Mutating a minibinder against a DUF1697 domain-containing protein

The target is a DUF1697 domain-containing protein from Paracoccaceae.

Target sequence: MTVWVALLRAVNVSGVNPLPMAGFRTMLADLGLSAAKTYIQTGNAVFRSDLAGPALSAGIADGVLARFGFRPPVFVIDRGAFQATLDANPFPQVEEPTHLHALFMERALPDAGFAFLNALAAEGEAFALRGRVLWLHLPQGFGRSPLAKRVMALPVDITARNLRSVRAIADLAQSLGPG

Starting binder sequence: MSPAEKRIADGLDEMLGTLESRIKSGDASPLQIAAMRLLIANFARDAKERLAEGDEDEIFDAAEQADFTIYALSVVSDMSPEELEELLRQQEQQ

Backbone model:
Amino acid sequence: MTVWVALLRAVNVSGVNPLPMAGFRTMLADLGLSAAKTYIQTGNAVFRSDLAGPALSAGIADGVLARFGFRPPVFVIDRGAFQATLDANPFPQVEEPTHLHALFMERALPDAGFAFLNALAAEGEAFALRGRVLWLHLPQGFGRSPLAKRVMALPVDITARNLRSVRAIADLAQSLGPG
Amino acid sequence: MSPAEKRIADGLDEMLGTLESRIKSGDASPLQIAAMRLLIANFARDAKERLAEGDEDEIFDAAEQADFTIYALSVVSDMSPEELEELLRQQEQQ
Repeated sequence: MTVWVALLRAVNVSGVNPLPMAGFRTMLADLGLSAAKTYIQTGNAVFRSDLAGPALSAGIADGVLARFGFRPPVFVIDRGAFQATLDANPFPQVEEPTHLHALFMERALPDAGFAFLNALAAEGEAFALRGRVLWLHLPQGFGRSPLAKRVMALPVDITARNLRSVRAIADLAQSLGPG
Repeated sequence: MSPAEKRIADGLDEMLGTLESRIKSGDASPLQIAAMRLLIANFARDAKERLAEGDEDEIFDAAEQADFTIYALSVVSDMSPEELEELLRQQEQQ
């Protein structure tokens, strides 16, 4: 069975889209997603399944809708690809992991679609595209960054995780052992 | 006070200052004010619960949620009445 990472967009954000983690873990088990574990309340799960990624994405989103009343975008990535994202971190010199965010995009956009972001980056801010993941270095934080705000307005579904969380999720996926 | 606890406290102060400014200026509709109050109250309640639990990863995430709540407040002024009503309706279903 393949080990998967699932990232849910915008769950448990200041009371919006409430998703109790115990209920979510029960839902994952009821869907047959073996050895399911979650990391914090942000909508991070790891599990084993022989289903294809699109079926997992749809199944989890439908399950959340049926049990909790909302249908979040669900990003499903195999463990190897998730680890490769972490290994490809374009800002290895950055010491503070909460200043780096991996933005997982539902689909790739052309490189030309990101060139305008250079004019929006404040001093010390940077971005780098690695496949479907846009990395942001935000020394002043996500909430006050015009760069981050404009990126979140791009015409694709995006979910953001800081480097501390990406590392913790990767470790959790490894804890499931050999695939 | 840890750096994460300071980020939570400073974030809440900023959120409350933003709300107060919008009320005093008169630029925000009653629906926008209600949405901002809801987001701030939910953040504060959630952060208090996570601090009390003492799990380091949850506390770091609560500090990150302060930044995202500040972002969410900045978006409220761009939301349609229909979007704001849906946000408030979701809270009634809890």

All structures and binding outcomes here are predictions, with no experimental measurements behind them.

Design 1. Against the target, the Glu14→Lys/Phe60→Tyr/Asp61→Leu/Glu64→Tyr form is predicted to perform far worse than the starting binder, which remains the working design. No reliable pose emerges, so only the old contacts offer clues. Binder Glu14 forms a salt bridge with target Arg144, which a lysine could repel. On binder helix 3, Phe60 and Asp61 rest against target Arg164 and Ile40, and Glu64 hydrogen-bonds to target His101. Any of the four mutations could be responsible.

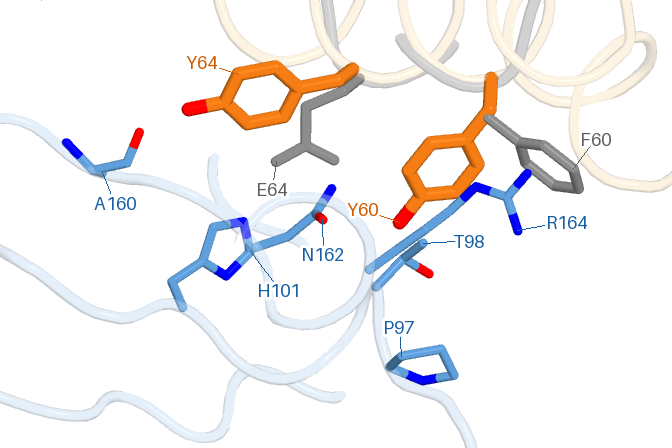
Glu64→Tyr and Phe60→Tyr laid onto the earlier pose near target His101, Asn162 and Arg164, with old side chains gray, new ones orange and target residues blue. Throughout, dashed lines are the polar contacts of just the one model drawn; the text follows the consensus of the predictions, so the two can differ.

Design 2. If the binder takes on Phe68→Gln, its engagement with the target will likely be impaired. Phe68, on helix 3, packs against target Phe142, whereas the glutamine only grazes target Val13. A new contact between binder Val75 and target Lys149 does not make up the difference. A polar amide is probably a poor substitute for a ring that buries nonpolar surface against another ring. Phe68 stays.

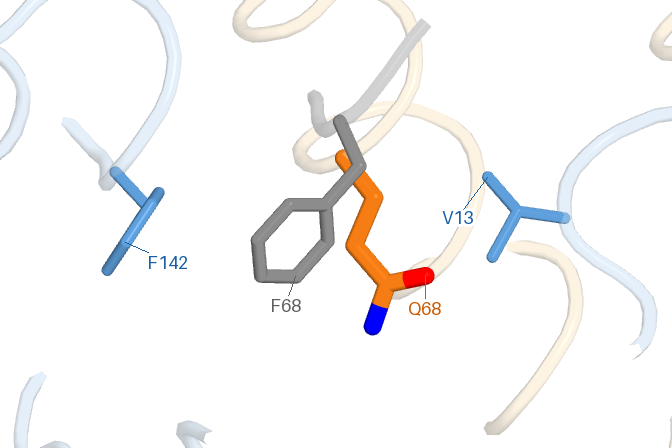
Phe68→Gln with target Val13 and Phe142.

Design 3. The Glu14→Phe/Asp57→Glu/Phe68→Gln/Tyr71→Ile variant should bind less tightly than the working design. Binder Phe14 lies against target Arg144 in place of the salt bridge. The longer Glu57 keeps the salt bridge to target Arg164 and hydrogen-bonds to target Tyr39. Binder Gln68 shifts to target Val13, while Ile71 meets target Phe142 where the tyrosine met Lys149. Binder Asp46 and Arg50 also lose target Gln41, and binder Glu58 loses target Ile40. Phe68→Gln is a plausible culprit, being unfavorable alone, but the other effects cannot be separated. The set is dropped.

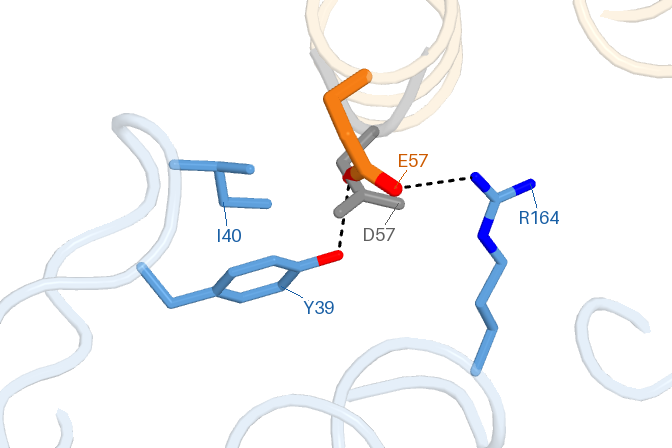
Asp57→Glu with target Tyr39, Ile40 and Arg164.

Design 4. Against the target, the Gln94→Asn form is expected to perform on a par with the working design. At the binder's C-terminus, either residue hydrogen-bonds to the backbone of target Gly15 and sits against target Pro18. The shorter amide apparently does the same job, and Gln94 is retained.

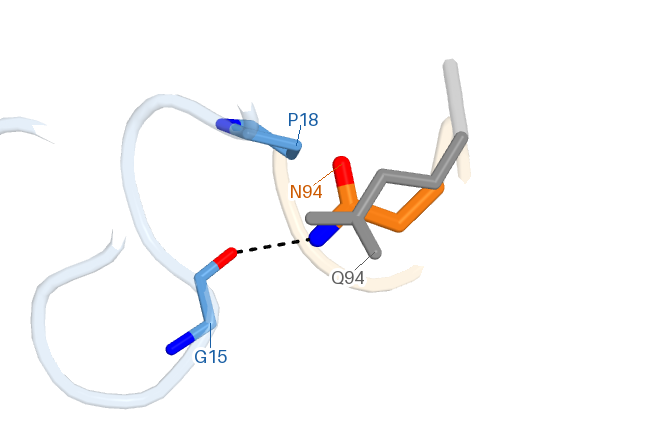
Gln94→Asn with target Gly15 and Pro18.

Design 5. If the binder takes on Glu14→Phe alone, its engagement with the target will likely be enhanced. This helix 1 position trades its salt bridge with target Arg144 for packing against the same residue. An aromatic face suits arginine's flat, charged group, and may be worth more than an exposed ion pair competing with water. Binder Asp67 also gives up its salt bridge to Arg144 and hydrogen-bonds to the backbone of target Phe142, while binder Phe68 and Ser74 gain contacts with target Ala160 and Lys149, respectively. The benefit belongs to this one mutation, though it may act partly through those shifts. This becomes the working design.

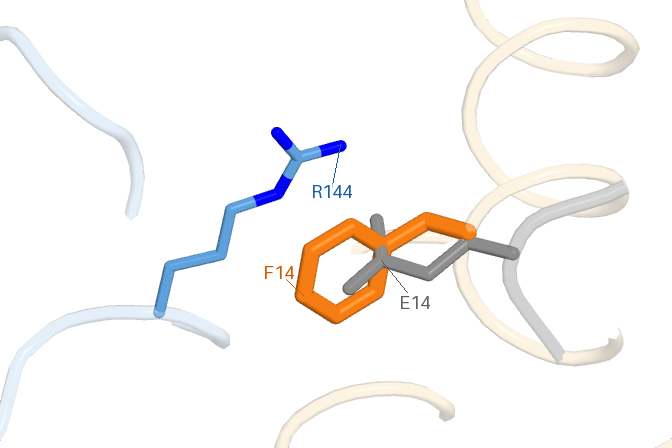
Glu14→Phe with target Arg144.

Design 6. The Phe60→Glu/Gln65→Asp/Tyr71→Ile/Ser74→Asp variant should bind more tightly than the working design. All four sites are on helix 3. Binder Asp74 forms a salt bridge with target Lys149, replacing the serine's packing and backbone hydrogen bond. Binder Tyr71 had spanned target Phe142, Lys149 and Met152, while the smaller Ile71 settles on Phe142 and Gly143. Binder Glu60 lies against target Arg164 as the phenylalanine did, and position 65 still only brushes the target around Asn12 and Val13. Binder Asp67 picks up target Gly143, and binder Phe68 loses target Ala160. Placing acids beside basic target residues may explain the gain, but no mutation is isolated. All four join Phe14 in the working design.

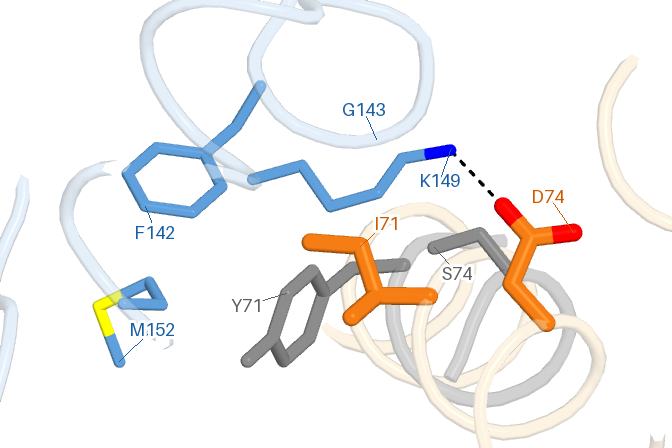
Tyr71→Ile and Ser74→Asp with target Phe142, Gly143, Lys149 and Met152.

Design 7. Against the target, the Gly11→Val/Phe43→Trp/Glu58→Gln/Glu64→Asp form is predicted to perform far worse than the working design. Its pose is uncertain. In the working design, binder Glu64 hydrogen-bonds to both His101 and Asn162 on the target's strands, and a shorter aspartate might fall short of them. Binder Glu58 rests on target Ile40. Binder Gly11 and Phe43 hardly reach the target, though enlarging them could disturb the binder's own helix packing. None of the mutations is kept.

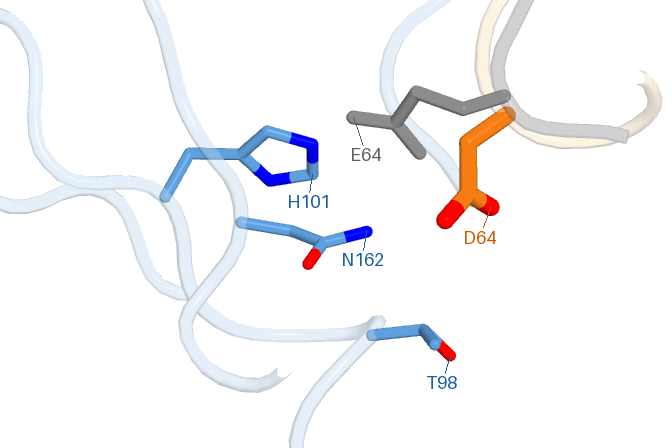
Glu64→Asp laid onto the earlier pose, with target Thr98, His101 and Asn162.

Design 8. If the binder now takes on Phe68→Gln, its engagement with the target will likely be severely impaired. As in design 2, residue 68 leaves target Phe142 for Val13. Binder Asp46 also loses its hydrogen bond to target Gln41 and binder Glu64 its packing on target His101, while binder Arg7 gains a contact with target Thr98. A penalty in two backgrounds suggests that the ring helps seat the wider interface. Phe68 stays.

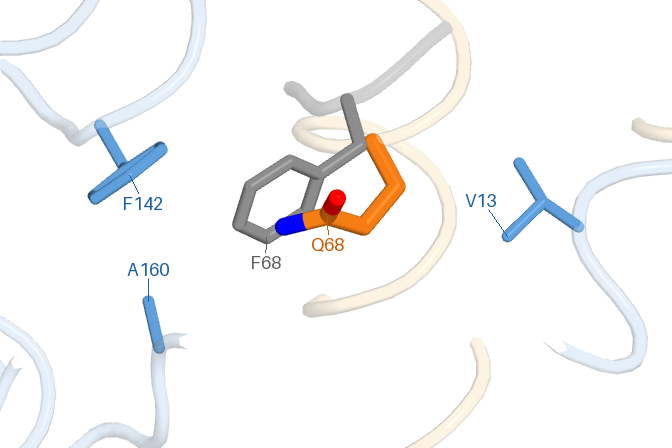
Phe68→Gln with target Val13, Phe142 and Ala160.

Design 9. The Gly11→Lys/Phe14→Tyr/Ile70→His/Gln90→Leu variant should bind far less tightly than the working design, and is discarded. It cannot be placed with confidence. Binder positions 11, 14 and 70 all border target Arg144, so added bulk and a lysine's charge could be unwelcome there. Binder Gln90, on helix 4, only skims target Asn17. With four mutations together, this does not show that tyrosine is unsuitable at 14.

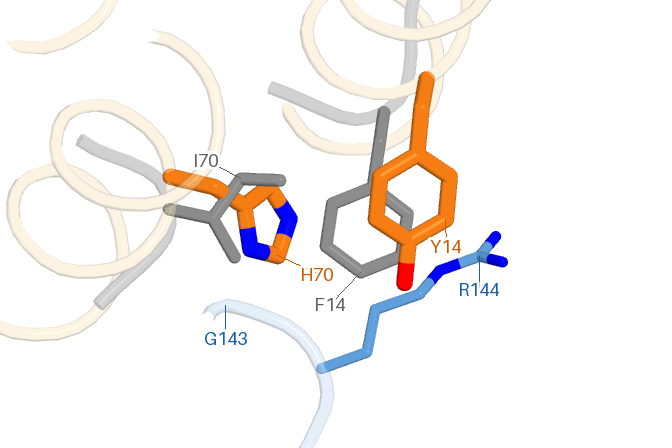
Ile70→His and Phe14→Tyr with target Gly143 and Arg144.

Design 10. Against the target, the Arg50→Gln/Asp61→Ser/Gln91→Ala/Gln94→His form is expected to perform about as well as the working design. Binder residue 50, on helix 2, lets go of target Gln41. Binder Ser61 stays against target Ile40 but lacks the aspartate's hydrogen bond to Thr42. Binder His94 touches target Gly15 without the former hydrogen bond or Pro18 contact, and position 91 remains marginal. Elsewhere, binder Asp57 and Asp67 gain hydrogen bonds to target Tyr39 and the Gly143 backbone, while binder Asn42, Asp46 and Glu58 each lose a contact. The lost contacts may be dispensable or simply offset. The working design is unchanged.

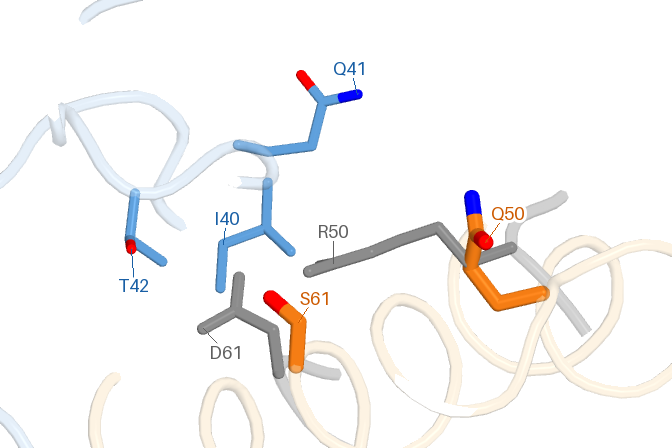
Asp61→Ser and Arg50→Gln with target Ile40, Gln41 and Thr42.

Design 11. If the binder takes on Phe14→Asp/Asn42→Thr/Asp57→Met/Ile70→Arg, its engagement with the target will likely be greatly impaired. There is no dependable pose. The set removes the ring beside target Arg144 and adds a positive charge nearby at binder position 70. It also replaces binder Asn42, which hydrogen-bonds to the backbone of target Ser14, and the acid that pairs with target Arg164. Any of these could matter, and none is carried forward.

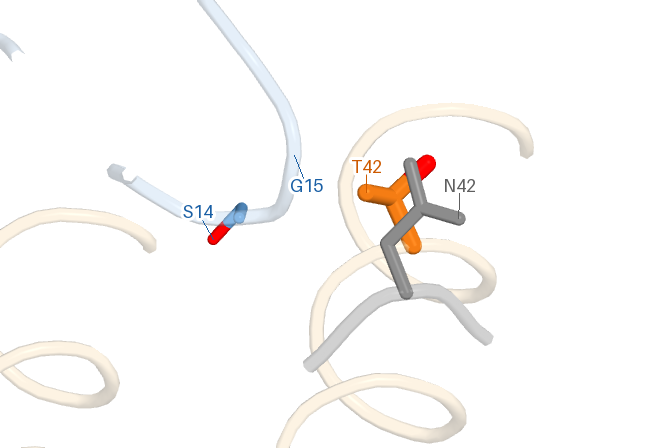
Asn42→Thr with target Ser14 and Gly15.

Design 12. The Phe14→Leu/Glu56→Ala/Glu58→Arg/Glu60→Leu variant should bind much less tightly than the working design, and is set aside. No trustworthy complex is obtained. Binder Leu14 offers no aromatic face to target Arg144. Three binder acids also disappear near target Ile40 and Arg164, one becoming a base. Poorer charge matching is a reasonable but unproven explanation.

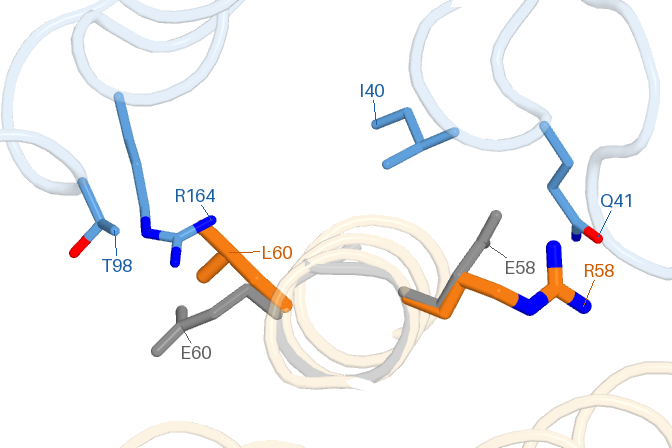
Glu58→Arg and Glu60→Leu laid onto the earlier pose, with target Ile40, Gln41, Thr98 and Arg164.

Design 13. Against the target, the Phe68→Arg/Ile70→Arg/Leu87→Met/Gln94→Leu form is predicted to perform far worse than the working design. Its placement is unresolved. The binder loses its ring against target Phe142 and gains two positive charges near target Arg144, either of which could be costly. Binder Leu94 has no amide to offer target Gly15, while binder Leu87 had only a glancing contact with target Val16. The working design stands.

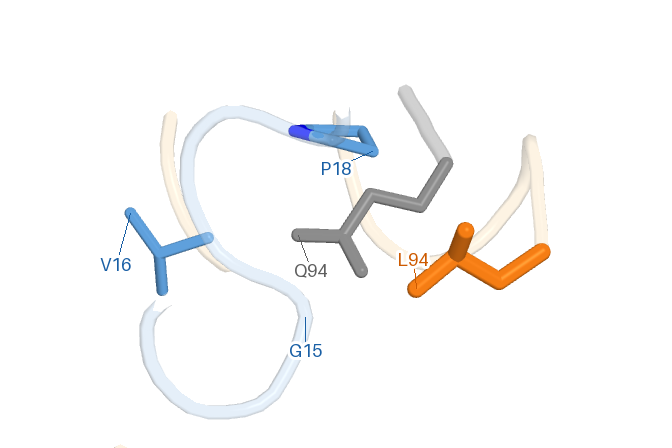
Gln94→Leu with target Gly15, Val16 and Pro18.

Design 14. If the binder takes on Phe14→Glu/Asp57→Trp/Glu64→Leu/Gln90→Ile, its engagement with the target will likely be sharply impaired. The pose is again unreliable. Glu14 reverses the favorable mutation of design 5. Binder Trp57 cannot form a salt bridge with target Arg164, and the side chain of binder Leu64 cannot hydrogen-bond to target His101 or Asn162. Position 90 is peripheral. The losses may add up, and the set is dropped.

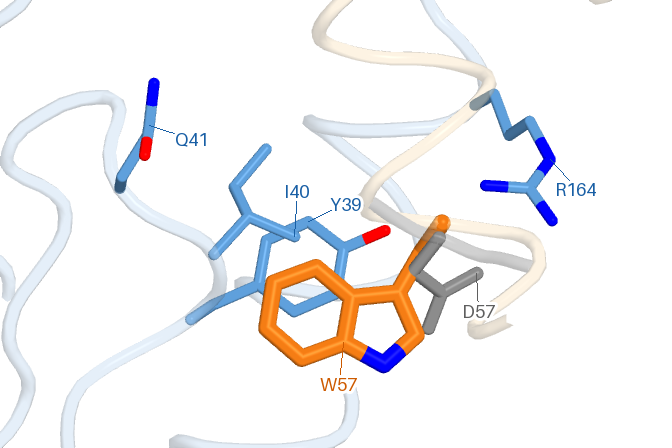
Asp57→Trp laid onto the earlier pose, with target Tyr39, Ile40, Gln41 and Arg164.

Design 15. The Glu49→Arg/Asp61→Glu/Phe68→Ala/Ile71→Ala variant should bind far less tightly than the working design, and is not kept. It yields no convincing pose. The two alanines strip away binder side chains that cover target Phe142, a likely cost given designs 2 and 8. The longer Glu61 might also upset the hydrogen bond to target Thr42, while binder Glu49 had no lasting target contact to lose.

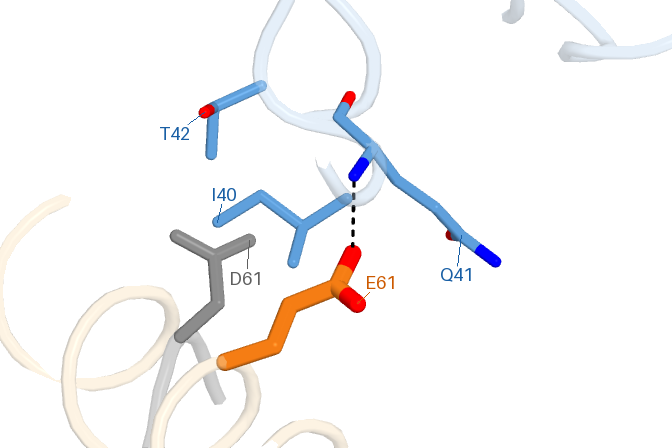
Asp61→Glu with target Ile40, Gln41 and Thr42.

The best overall is design 6, carrying Glu14→Phe/Phe60→Glu/Gln65→Asp/Tyr71→Ile/Ser74→Asp. It is predicted to bind far better than the starting binder, with a confidently modelled interface.

Final binder sequence: MSPAEKRIADGLDFMLGTLESRIKSGDASPLQIAAMRLLIANFARDAKERLAEGDEDEIEDAAEDADFTIIALDVVSDMSPEELEELLRQQEQQ

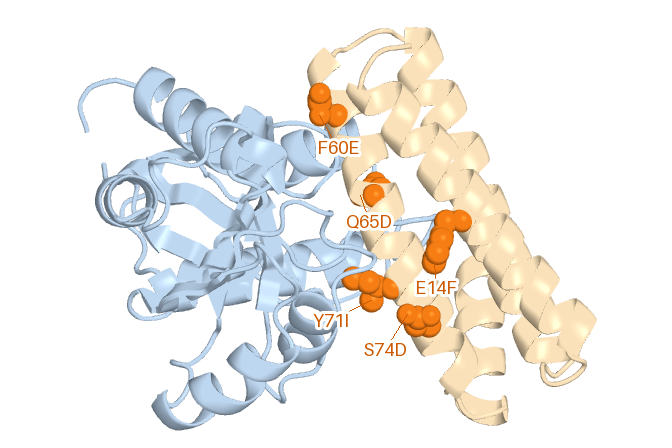
The final complex, with the target pale blue, the binder pale orange and the side chains that differ from the start as orange spheres.

For this target, the predictions favor a binder that combines aromatic packing with well-placed acids, mostly along helix 3. The clearest evidence, from single mutations, supports phenylalanine at binder position 68 against target Phe142 and at binder position 14 against target Arg144. Binder Ile71 adds nonpolar cover over target Phe142 and Gly143.

The polar preferences rest on contacts and grouped mutations, so they are less certain. The favored binder sets Asp57 and Glu60 beside target Arg164 and Asp74 beside target Lys149. Its Glu64 hydrogen-bonds to target His101 and Asn162, its Asp67 to the backbone of target Phe142, and its Asn42 and Thr69 to target Ser14. Binder positions 50, 61, 91 and 94 appear more tolerant.

The predictions argue against giving up either phenylalanine. More tentatively, they discourage adding positive charge near target Arg144 or Arg164 and replacing the acids at binder positions 57 and 64 with hydrophobic side chains.